Interviewer: The site on this bacterial nucleotidyltransferase domain-containing protein mixes acidic side chains with exposed hydrophobic ones and a few arginines. How does a nanobody satisfy all that chemistry at once? Here are the sequences, numbered sequentially along each chain rather than by an antibody scheme.

Target: MVEPNPKYLDEVRSILFNSLPKHSVRIYLFGSWARGKAQRISDIDVGIWPLQALPPAQLSRLREQFEESHIPYPVEIVDLSTVSPEFRERVLKEGILWNDFENASPSPKKL

Starting nanobody: EVQLVESGGGLVQAGGSLRLSCAASGFTVGGKIAYWYRQAPGKEREWVAAILSRGRGYYADSVKGRFTISRDNSKNTVYLQMNSLKPEDTAVYYCNVEDYDESTGPRHYWGQGTQVTVSS

Predicted structure:
């Protein structure tokens, strides 16, 4: 059994940044991993907010990459542009914006 | 024809439990995001819970720890288990499922609602 270890978040982040047009999306970690309360069975919940439309099937290919990876936790990819406004606001408020270390984006503030 | 039908509402004493069902036809709920909302008389509709495509649930603070959203793909049904009910939970409860259409984008389907009344 694998204990929660922040290095898996680094691997998740790497896959996301290699797979997404990082200047055109905002990426949030949310759920128990964002709150520091992850357990051995916790999913890694990732919210993607596209600033521009994504290519067709891009999120499906991303989900396949996580299924094929060696990350020992399920990774849930949520398209924040399609969820209810109330749920989106909760993710934005309580989540951790991962694009903060990527300052090449022409976007304004990281949120 | 797409349809969501809620059932399982009724009158219950405070502290009691109910399970609401939201049965879908015309599309599948598996792999989609579903929601429960509620609306009390004279109030705005408020979000109660969401279930993500892989089954993780999220909850409004007012119901967290008391309500559980779930899905049974074999029955094409989304559920809301409501425990430790309070009079403040009295409302019409609505099911909503997000479906994605490549030509029109995301679409939200709504059920007709089911009444939950919690007596003190």
């Amino acid at each position: 059994m694998v204990e929660p270890n922040p290095k898996y978040l680094d691997e998740v982040r790497s896959i996301l940044f290699n797979s997404l047009p990082k200047h055109s999306v905002r990426i949030y970690l949310f759920g128990s991993w964002a709150r520091g309360k992850a357990q051995r069975i916790s999913d890694i919940d990732v919210g993607i907010w596209p600033l521009q439309a994504l290519p067709p099937a891009q999120l499906s290919r991303l989900r396949e990459q996580f299924e094929e990876s060696h990350i020992p936790y399920p990774v849930e990819i949520v398209d924040l542009s399609t969820v209810s406004p109330e749920f989106r606001e909760r993710v934005l408020k309580e989540g951790i914006l991962w694009n903060d270390f990527e300052n090449a984006s022409p976007s304004p503030k990281k949120l | 024809e797409v349809q969501l039908v809620e059932s399982g509402g009724g009158l219950v004493q405070a502290g009691g439990s109910l399970r609401l069902s939201c049965a879908a036809s015309g599309f599948t709920v598996g792999g989609k995001i579903a929601y429960w909302y509620r609306q009390a008389p004279g109030k705005e509709r408020e979000w109660v819970a969401a279930i993500l495509s892989r089954g993780r649930g999220y909850y409004a603070d007012s119901v967290k720890g008391r309500f559980t959203i779930s899905r049974d793909n074999s029955k094409n049904t989304v559920y809301l288990q409501m425990n430790s009910l309070k009079p403040e939970d009295t409302a019409v409860y609505y099911c909503n499922v997000e479906d994605y259409d490549e030509s029109t984008g995301p679409r939200h389907y709504w059920g007709q609602g089911t009444q939950v009344t919690v007596s003190s």

Designer: It has to pair charges and polar groups while covering the nonpolar surface between them. At the start, its CDR2 loop meets the target's Asp43, Asp45, Glu76, Phe30 and Phe87, while CDR3 touches the target's Thr82. Every structure and effect here comes from a computer prediction, with no experiment to confirm it.

Interviewer: The first design changes the binder's Arg56 to Leu, Tyr58 to Asp and Glu98 to Gln. What happens?

Designer: Computed binding goes down sharply. In the baseline, the best design so far, Arg56 forms a salt bridge with the target's Asp45. Tyr58 hydrogen-bonds to that aspartate and rests on both phenylalanines, and Glu98 hydrogen-bonds to Thr82. The variant has no reliable pose, and the three effects cannot be separated.

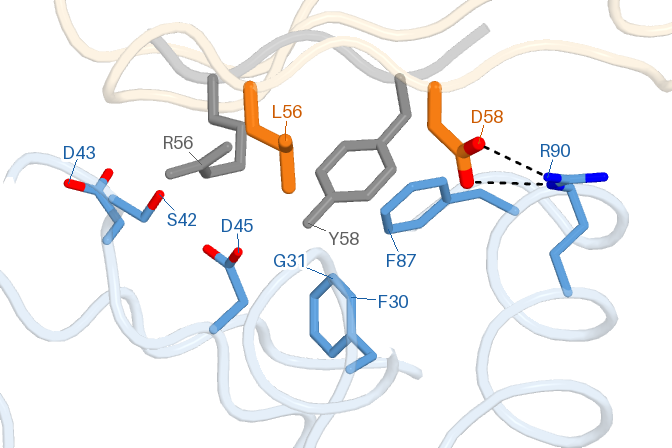
Tyr58 to Asp and Arg56 to Leu near the target's Phe30, Asp45 and Phe87, with old side chains gray, new ones orange and target residues blue. Each close-up shows one of several predicted models, with close polar atoms joined by dashes; some don't hold up in repeat predictions, and the text doesn't count them.

Interviewer: What about Tyr35 to Gln, Ser53 to Asn and Tyr58 to Phe?

Designer: The modelled interaction gets much weaker. Tyr35, in CDR1, normally lies against the target's Val83 and Ser84, and Ser53, in CDR2, hydrogen-bonds to its Glu76. Three contact sites change together, and the binder's placement becomes uncertain.

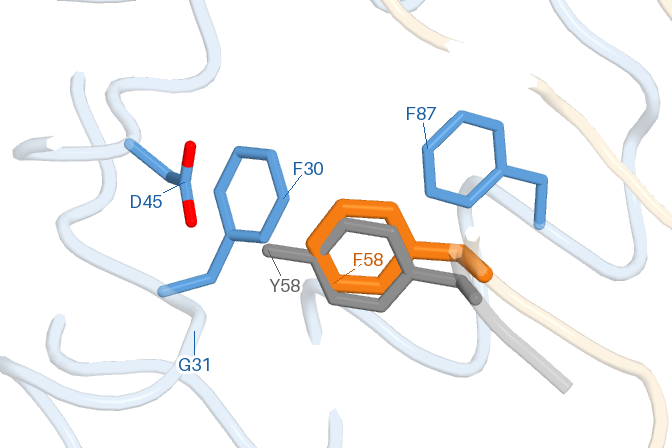
Tyr58 to Phe beside the target's Phe30, Asp45 and Phe87.

Interviewer: And Ser53 to Arg, Tyr58 to Val and Pro106 to Ser?

Designer: Again computed binding goes far down, with no dependable pose. Valine lacks the ring and hydroxyl of Tyr58, and serine replaces a CDR3 proline that sits against the target's Thr82. No one mutation can be blamed.

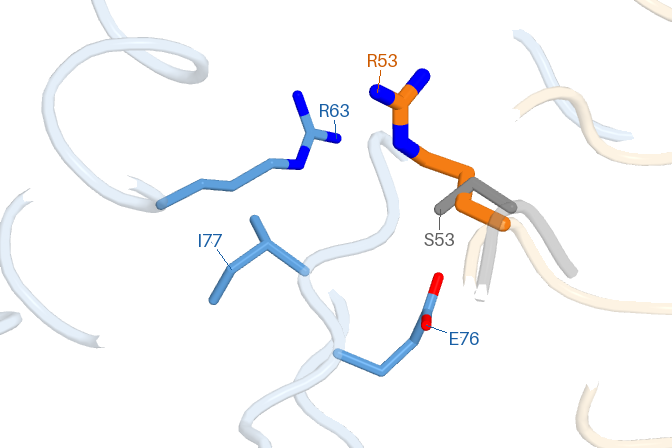
Ser53 to Arg near the target's Arg63 and Glu76.

Interviewer: What does Ala34 to Ser do, in CDR1?

Designer: The modelled interaction stays about the same. Neither side chain makes a consistent contact with the target. The binder's Arg54 gains a salt bridge to the target's Glu67, without evident benefit, and the baseline keeps alanine.

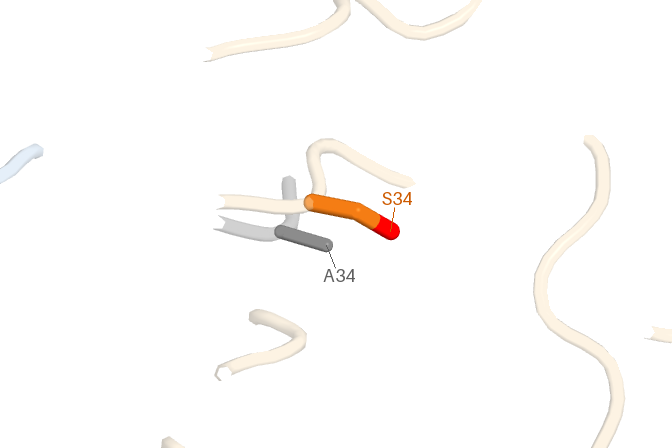
Ala34 to Ser, with no target residue near enough to draw.

Interviewer: Suppose the only mutation is Tyr58 to Leu.

Designer: Computed binding goes down steeply, and the complex no longer settles. Leucine is hydrophobic, but it probably cannot cover the target's Phe30 and Phe87 as a flat ring does, and it offers Asp45 no hydrogen bond.

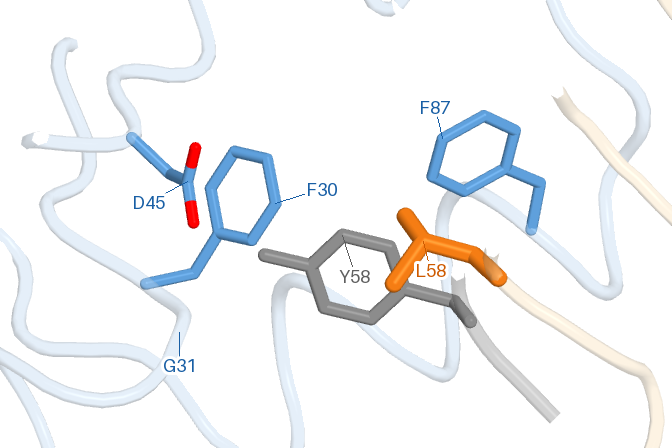
Tyr58 to Leu among the target's Phe30, Asp45 and Phe87.

Interviewer: And Tyr58 to Phe on its own?

Designer: The modelled interaction gets weaker, though less so than with leucine. Only the hydroxyl is removed, which suggests that its bond to the target's Asp45 matters. The milder loss hints that the ring helps too, although this pose is also unreliable.

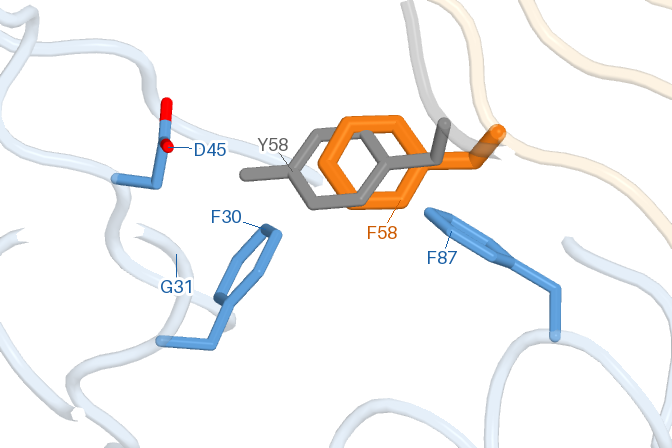
Tyr58 to Phe with the target's Phe30, Gly31, Asp45 and Phe87.

Interviewer: In CDR3, how does Glu98 to Val fare?

Designer: There is a large drop in computed binding. Glutamate both touches and hydrogen-bonds to the target's Thr82. Valine is shorter and nonpolar, so it cannot supply that bond, which may be why no clear pose emerges.

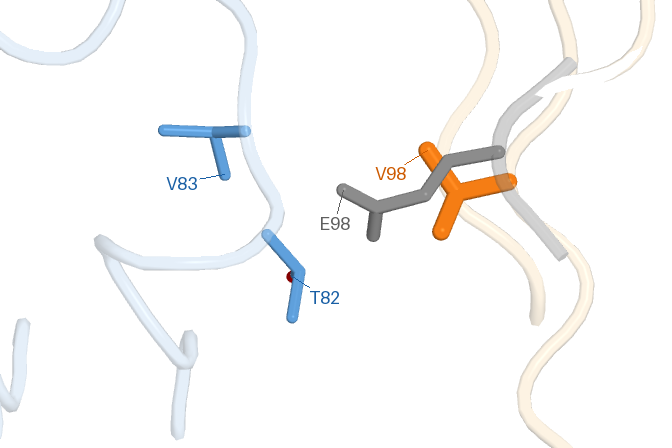
Glu98 to Val near the target's Thr82 and Val83.

Interviewer: Next come Ile33 to Ala, Leu52 to Lys and Tyr58 to Gln.

Designer: Together they make the modelled interaction far weaker and the pose uncertain. Ile33 only grazes the target's Val78 and Val83, but Leu52 nestles against Phe30, Glu76, Val78 and Phe87. A charge in that largely nonpolar spot could be costly, though losing Tyr58 might suffice by itself.

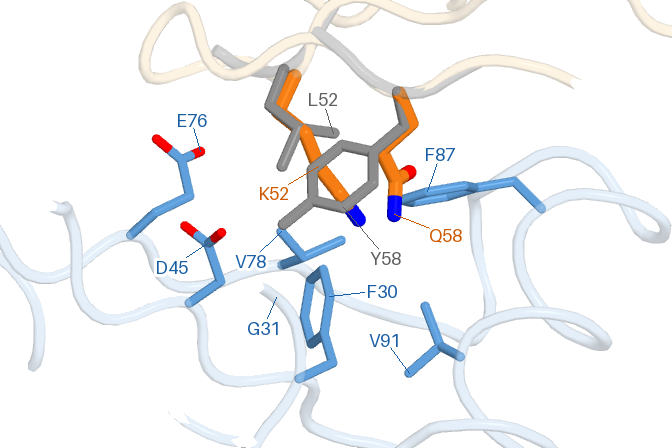
Leu52 to Lys and Tyr58 to Gln, overlaid on the baseline pose near the target's Phe30, Asp45, Val78 and Phe87.

Interviewer: What follows from Arg54 to Gly?

Designer: Computed binding goes down a long way, leaving no trustworthy pose. Arg54 makes a salt bridge with the target's Asp43, leans on Pro74 and Glu76, and forms a backbone hydrogen bond with Glu76. Glycine gives up all the side-chain contacts and may also loosen CDR2.

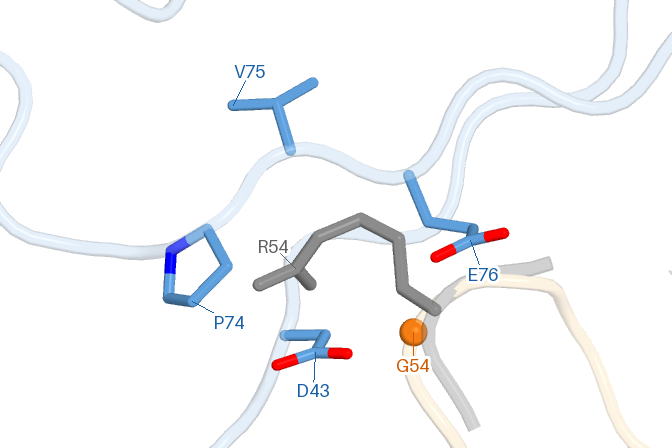
Arg54 to Gly beside the target's Asp43, Pro74 and Glu76.

Interviewer: How about Tyr35 to Asn, Leu52 to Asn and Arg56 to Glu?

Designer: A much weaker modelled interaction results, without a settled pose. Two side chains that cover target surface become small amides, and a negative charge replaces the partner of the target's Asp45. Any of these could contribute.

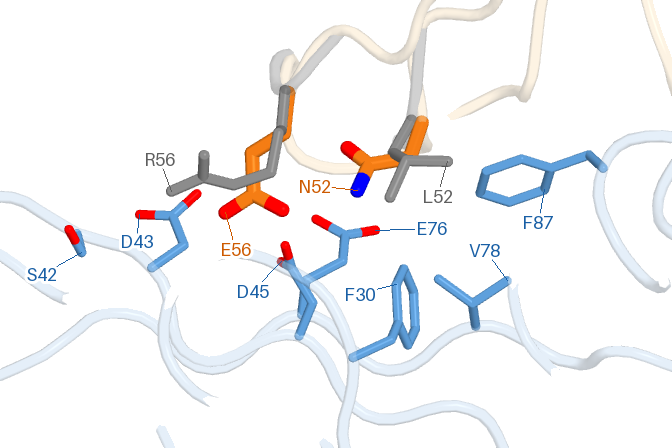
Leu52 to Asn and Arg56 to Glu, overlaid on the baseline pose near the target's Phe30, Asp45, Val78 and Phe87.

Interviewer: What does Glu98 to Gln do alone?

Designer: Computed binding goes up, and this becomes the baseline. Glutamine keeps the hydrogen bond to the target's Thr82 with the same reach and no charge. It gains no contact, so the reason is uncertain, but a neutral amide may be easier to shield from water than a carboxylate. The first design contained this mutation too, so a combination can conceal a helpful change.

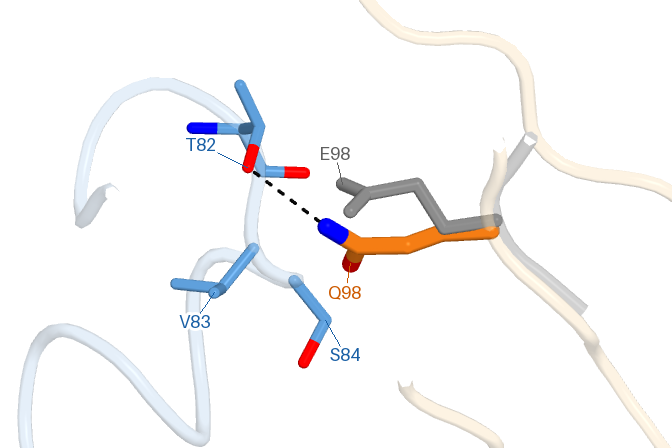
Glu98 to Gln by the target's Thr82, Val83 and Ser84.

Interviewer: From that baseline, what about Tyr58 to Asn?

Designer: The modelled interaction gets far weaker, and the placement is doubtful. Tyrosine here touches the target's Gly31 as well as Phe30 and Phe87. Asparagine can hydrogen-bond, but is probably too short to cover them and reach Asp45.

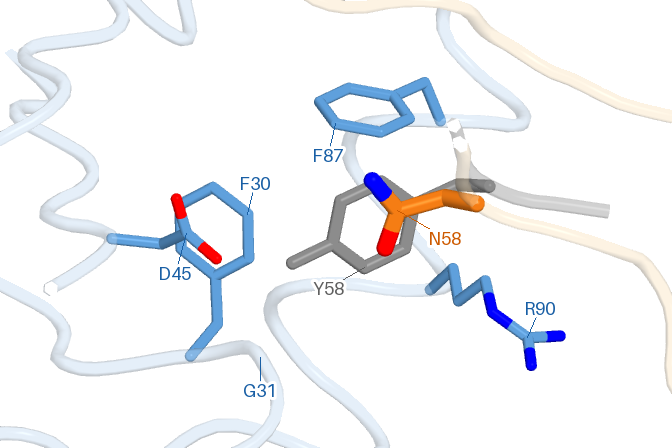
Tyr58 to Asn near the target's Phe30, Gly31, Asp45 and Phe87.

Interviewer: And Gln98 to Ser?

Designer: Computed binding goes down heavily, with no firm pose. Serine is polar and neutral, but its hydroxyl may fall short of the target's Thr82.

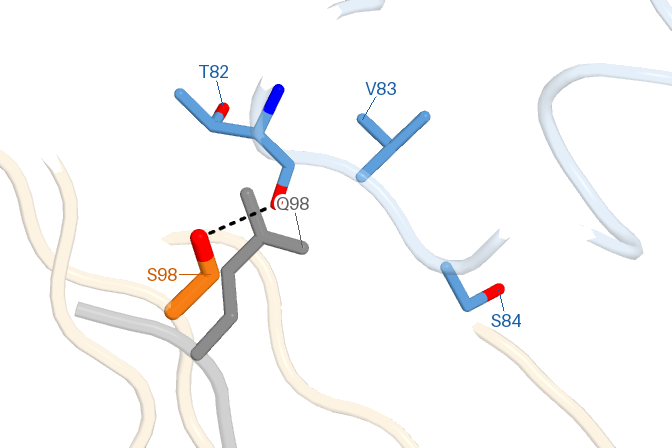
Gln98 to Ser near the target's Thr82.

Interviewer: What about Gln98 to Lys?

Designer: This too makes the modelled interaction much weaker and unsettles the pose. Lysine has length, but it is positive and cannot accept a hydrogen bond. The contact with the target's Thr82 seems to need the size and carbonyl-type oxygen that glutamine and glutamate share.

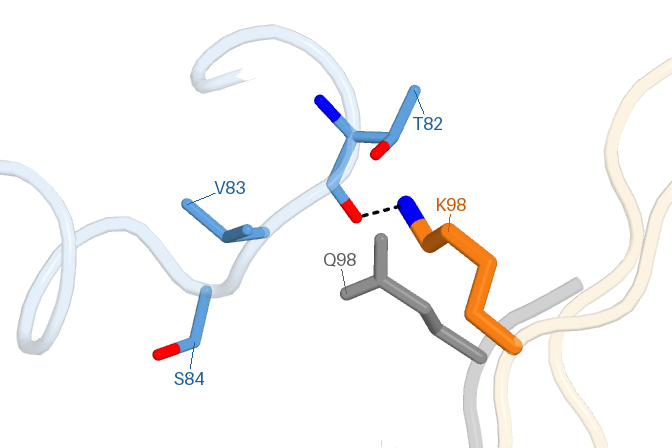
Gln98 to Lys near the target's Thr82.

Interviewer: How does Tyr58 to Ser turn out?

Designer: Computed binding goes down greatly, and no convincing pose remains. Serine retains a hydroxyl, but lacks the ring that presumably holds it out toward the target's Asp45 while covering the phenylalanines.

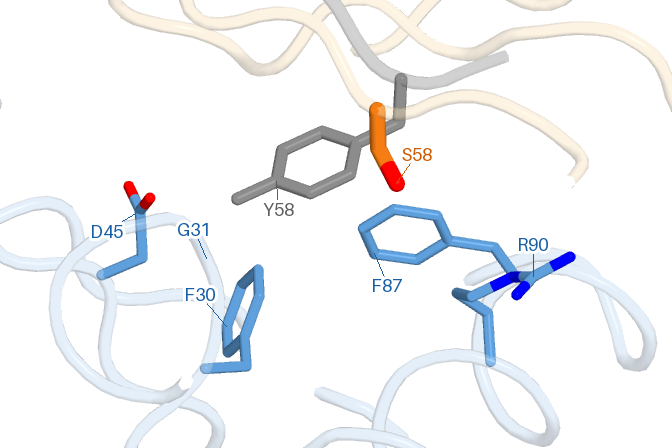
Tyr58 to Ser near the target's Phe30, Asp45 and Phe87.

Interviewer: In CDR1, what comes of Tyr35 to Arg?

Designer: The modelled interaction gets considerably weaker. In this baseline, Tyr35 lies against the target's Ser84 and hydrogen-bonds to its backbone. A flexible, charged arginine may suit that uncharged spot poorly, though there is no reliable pose to show it.

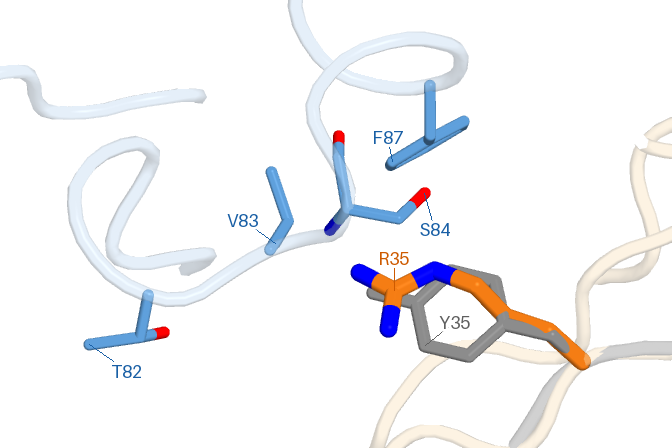
Tyr35 to Arg, overlaid on the baseline pose near the target's Val83, Ser84 and Phe87.

Interviewer: And Arg56 to Asn, in CDR2?

Designer: Computed binding goes up, so asparagine joins Gln98 in the baseline. The salt bridge to the target's Asp45 becomes a neutral hydrogen bond. The contacts alone don't explain the gain, but a short amide may satisfy the aspartate with less flexibility to give up.

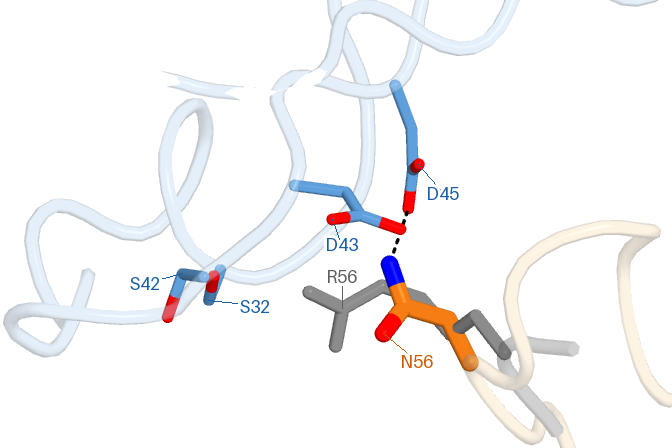
Arg56 to Asn beside the target's Asp43 and Asp45.

Interviewer: What happens with Gly30 to Ser, Ser53 to Arg and Tyr59 to Phe?

Designer: The modelled interaction gets stronger, and all three are kept. Arg53 trades serine's hydrogen bonds to the target's Glu76 for a salt bridge, and lies against Glu76 and Arg63 despite sharing the latter's charge. The binder's Ser30, like the glycine, has no steady target contact. Phe59 keeps the backbone hydrogen bond to the target's Arg90, while framework Trp47 loses contact with Phe87. The new salt bridge is a plausible cause, but no design isolates it.

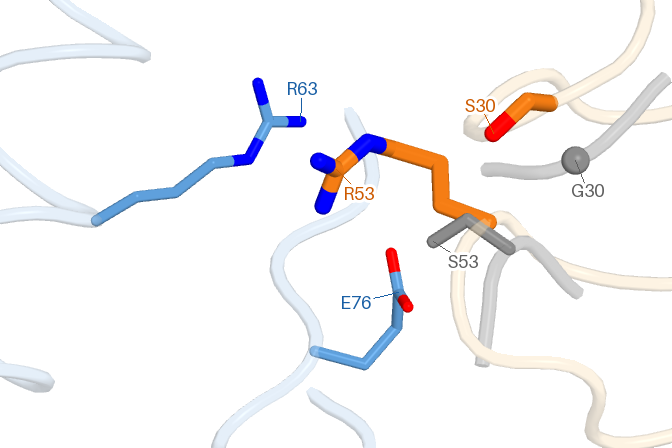
Ser53 to Arg and Gly30 to Ser, with the target's Arg63 and Glu76.

Interviewer: Which design is best overall?

Designer: That one, carrying Ser30, Arg53, Asn56, Phe59 and Gln98. Its computed binding is far above the start, and its predicted interface is moderately confident.

Final nanobody: EVQLVESGGGLVQAGGSLRLSCAASGFTVSGKIAYWYRQAPGKEREWVAAILRRGNGYFADSVKGRFTISRDNSKNTVYLQMNSLKPEDTAVYYCNVQDYDESTGPRHYWGQGTQVTVSS

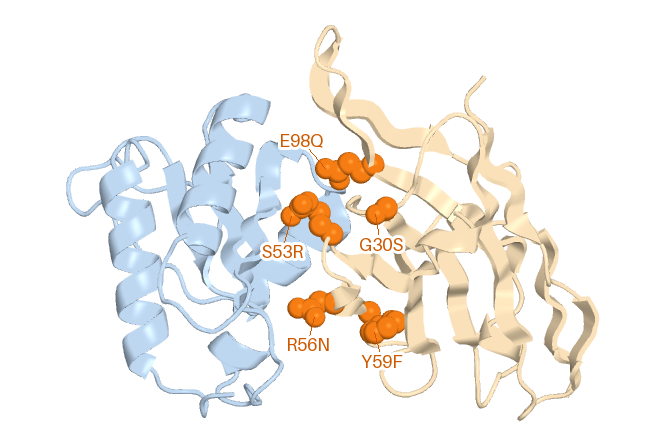
The whole final complex, with the target pale blue, the binder pale orange and the changed side chains as orange spheres.

Interviewer: So what does this target want from a binder?

Designer: The predictions favor a CDR2 that serves both its hydrophobic patch and its acids. Tyr58 does both, with a ring on the target's Phe30 and Phe87 and a hydroxyl at Asp45. Leu52 covers the same patch, though it is never changed alone. Arg54 pairs with the target's Asp43, a neutral Asn56 suits Asp45, and Arg53 at Glu76 is promising but less certain. Outside CDR2, they favor Tyr35 against the target's Ser84 and Gln98 at Thr82. They argue against replacing Tyr58, stripping the side chain from Arg54, putting arginine at binder position 35, or placing a short or positive side chain at 98.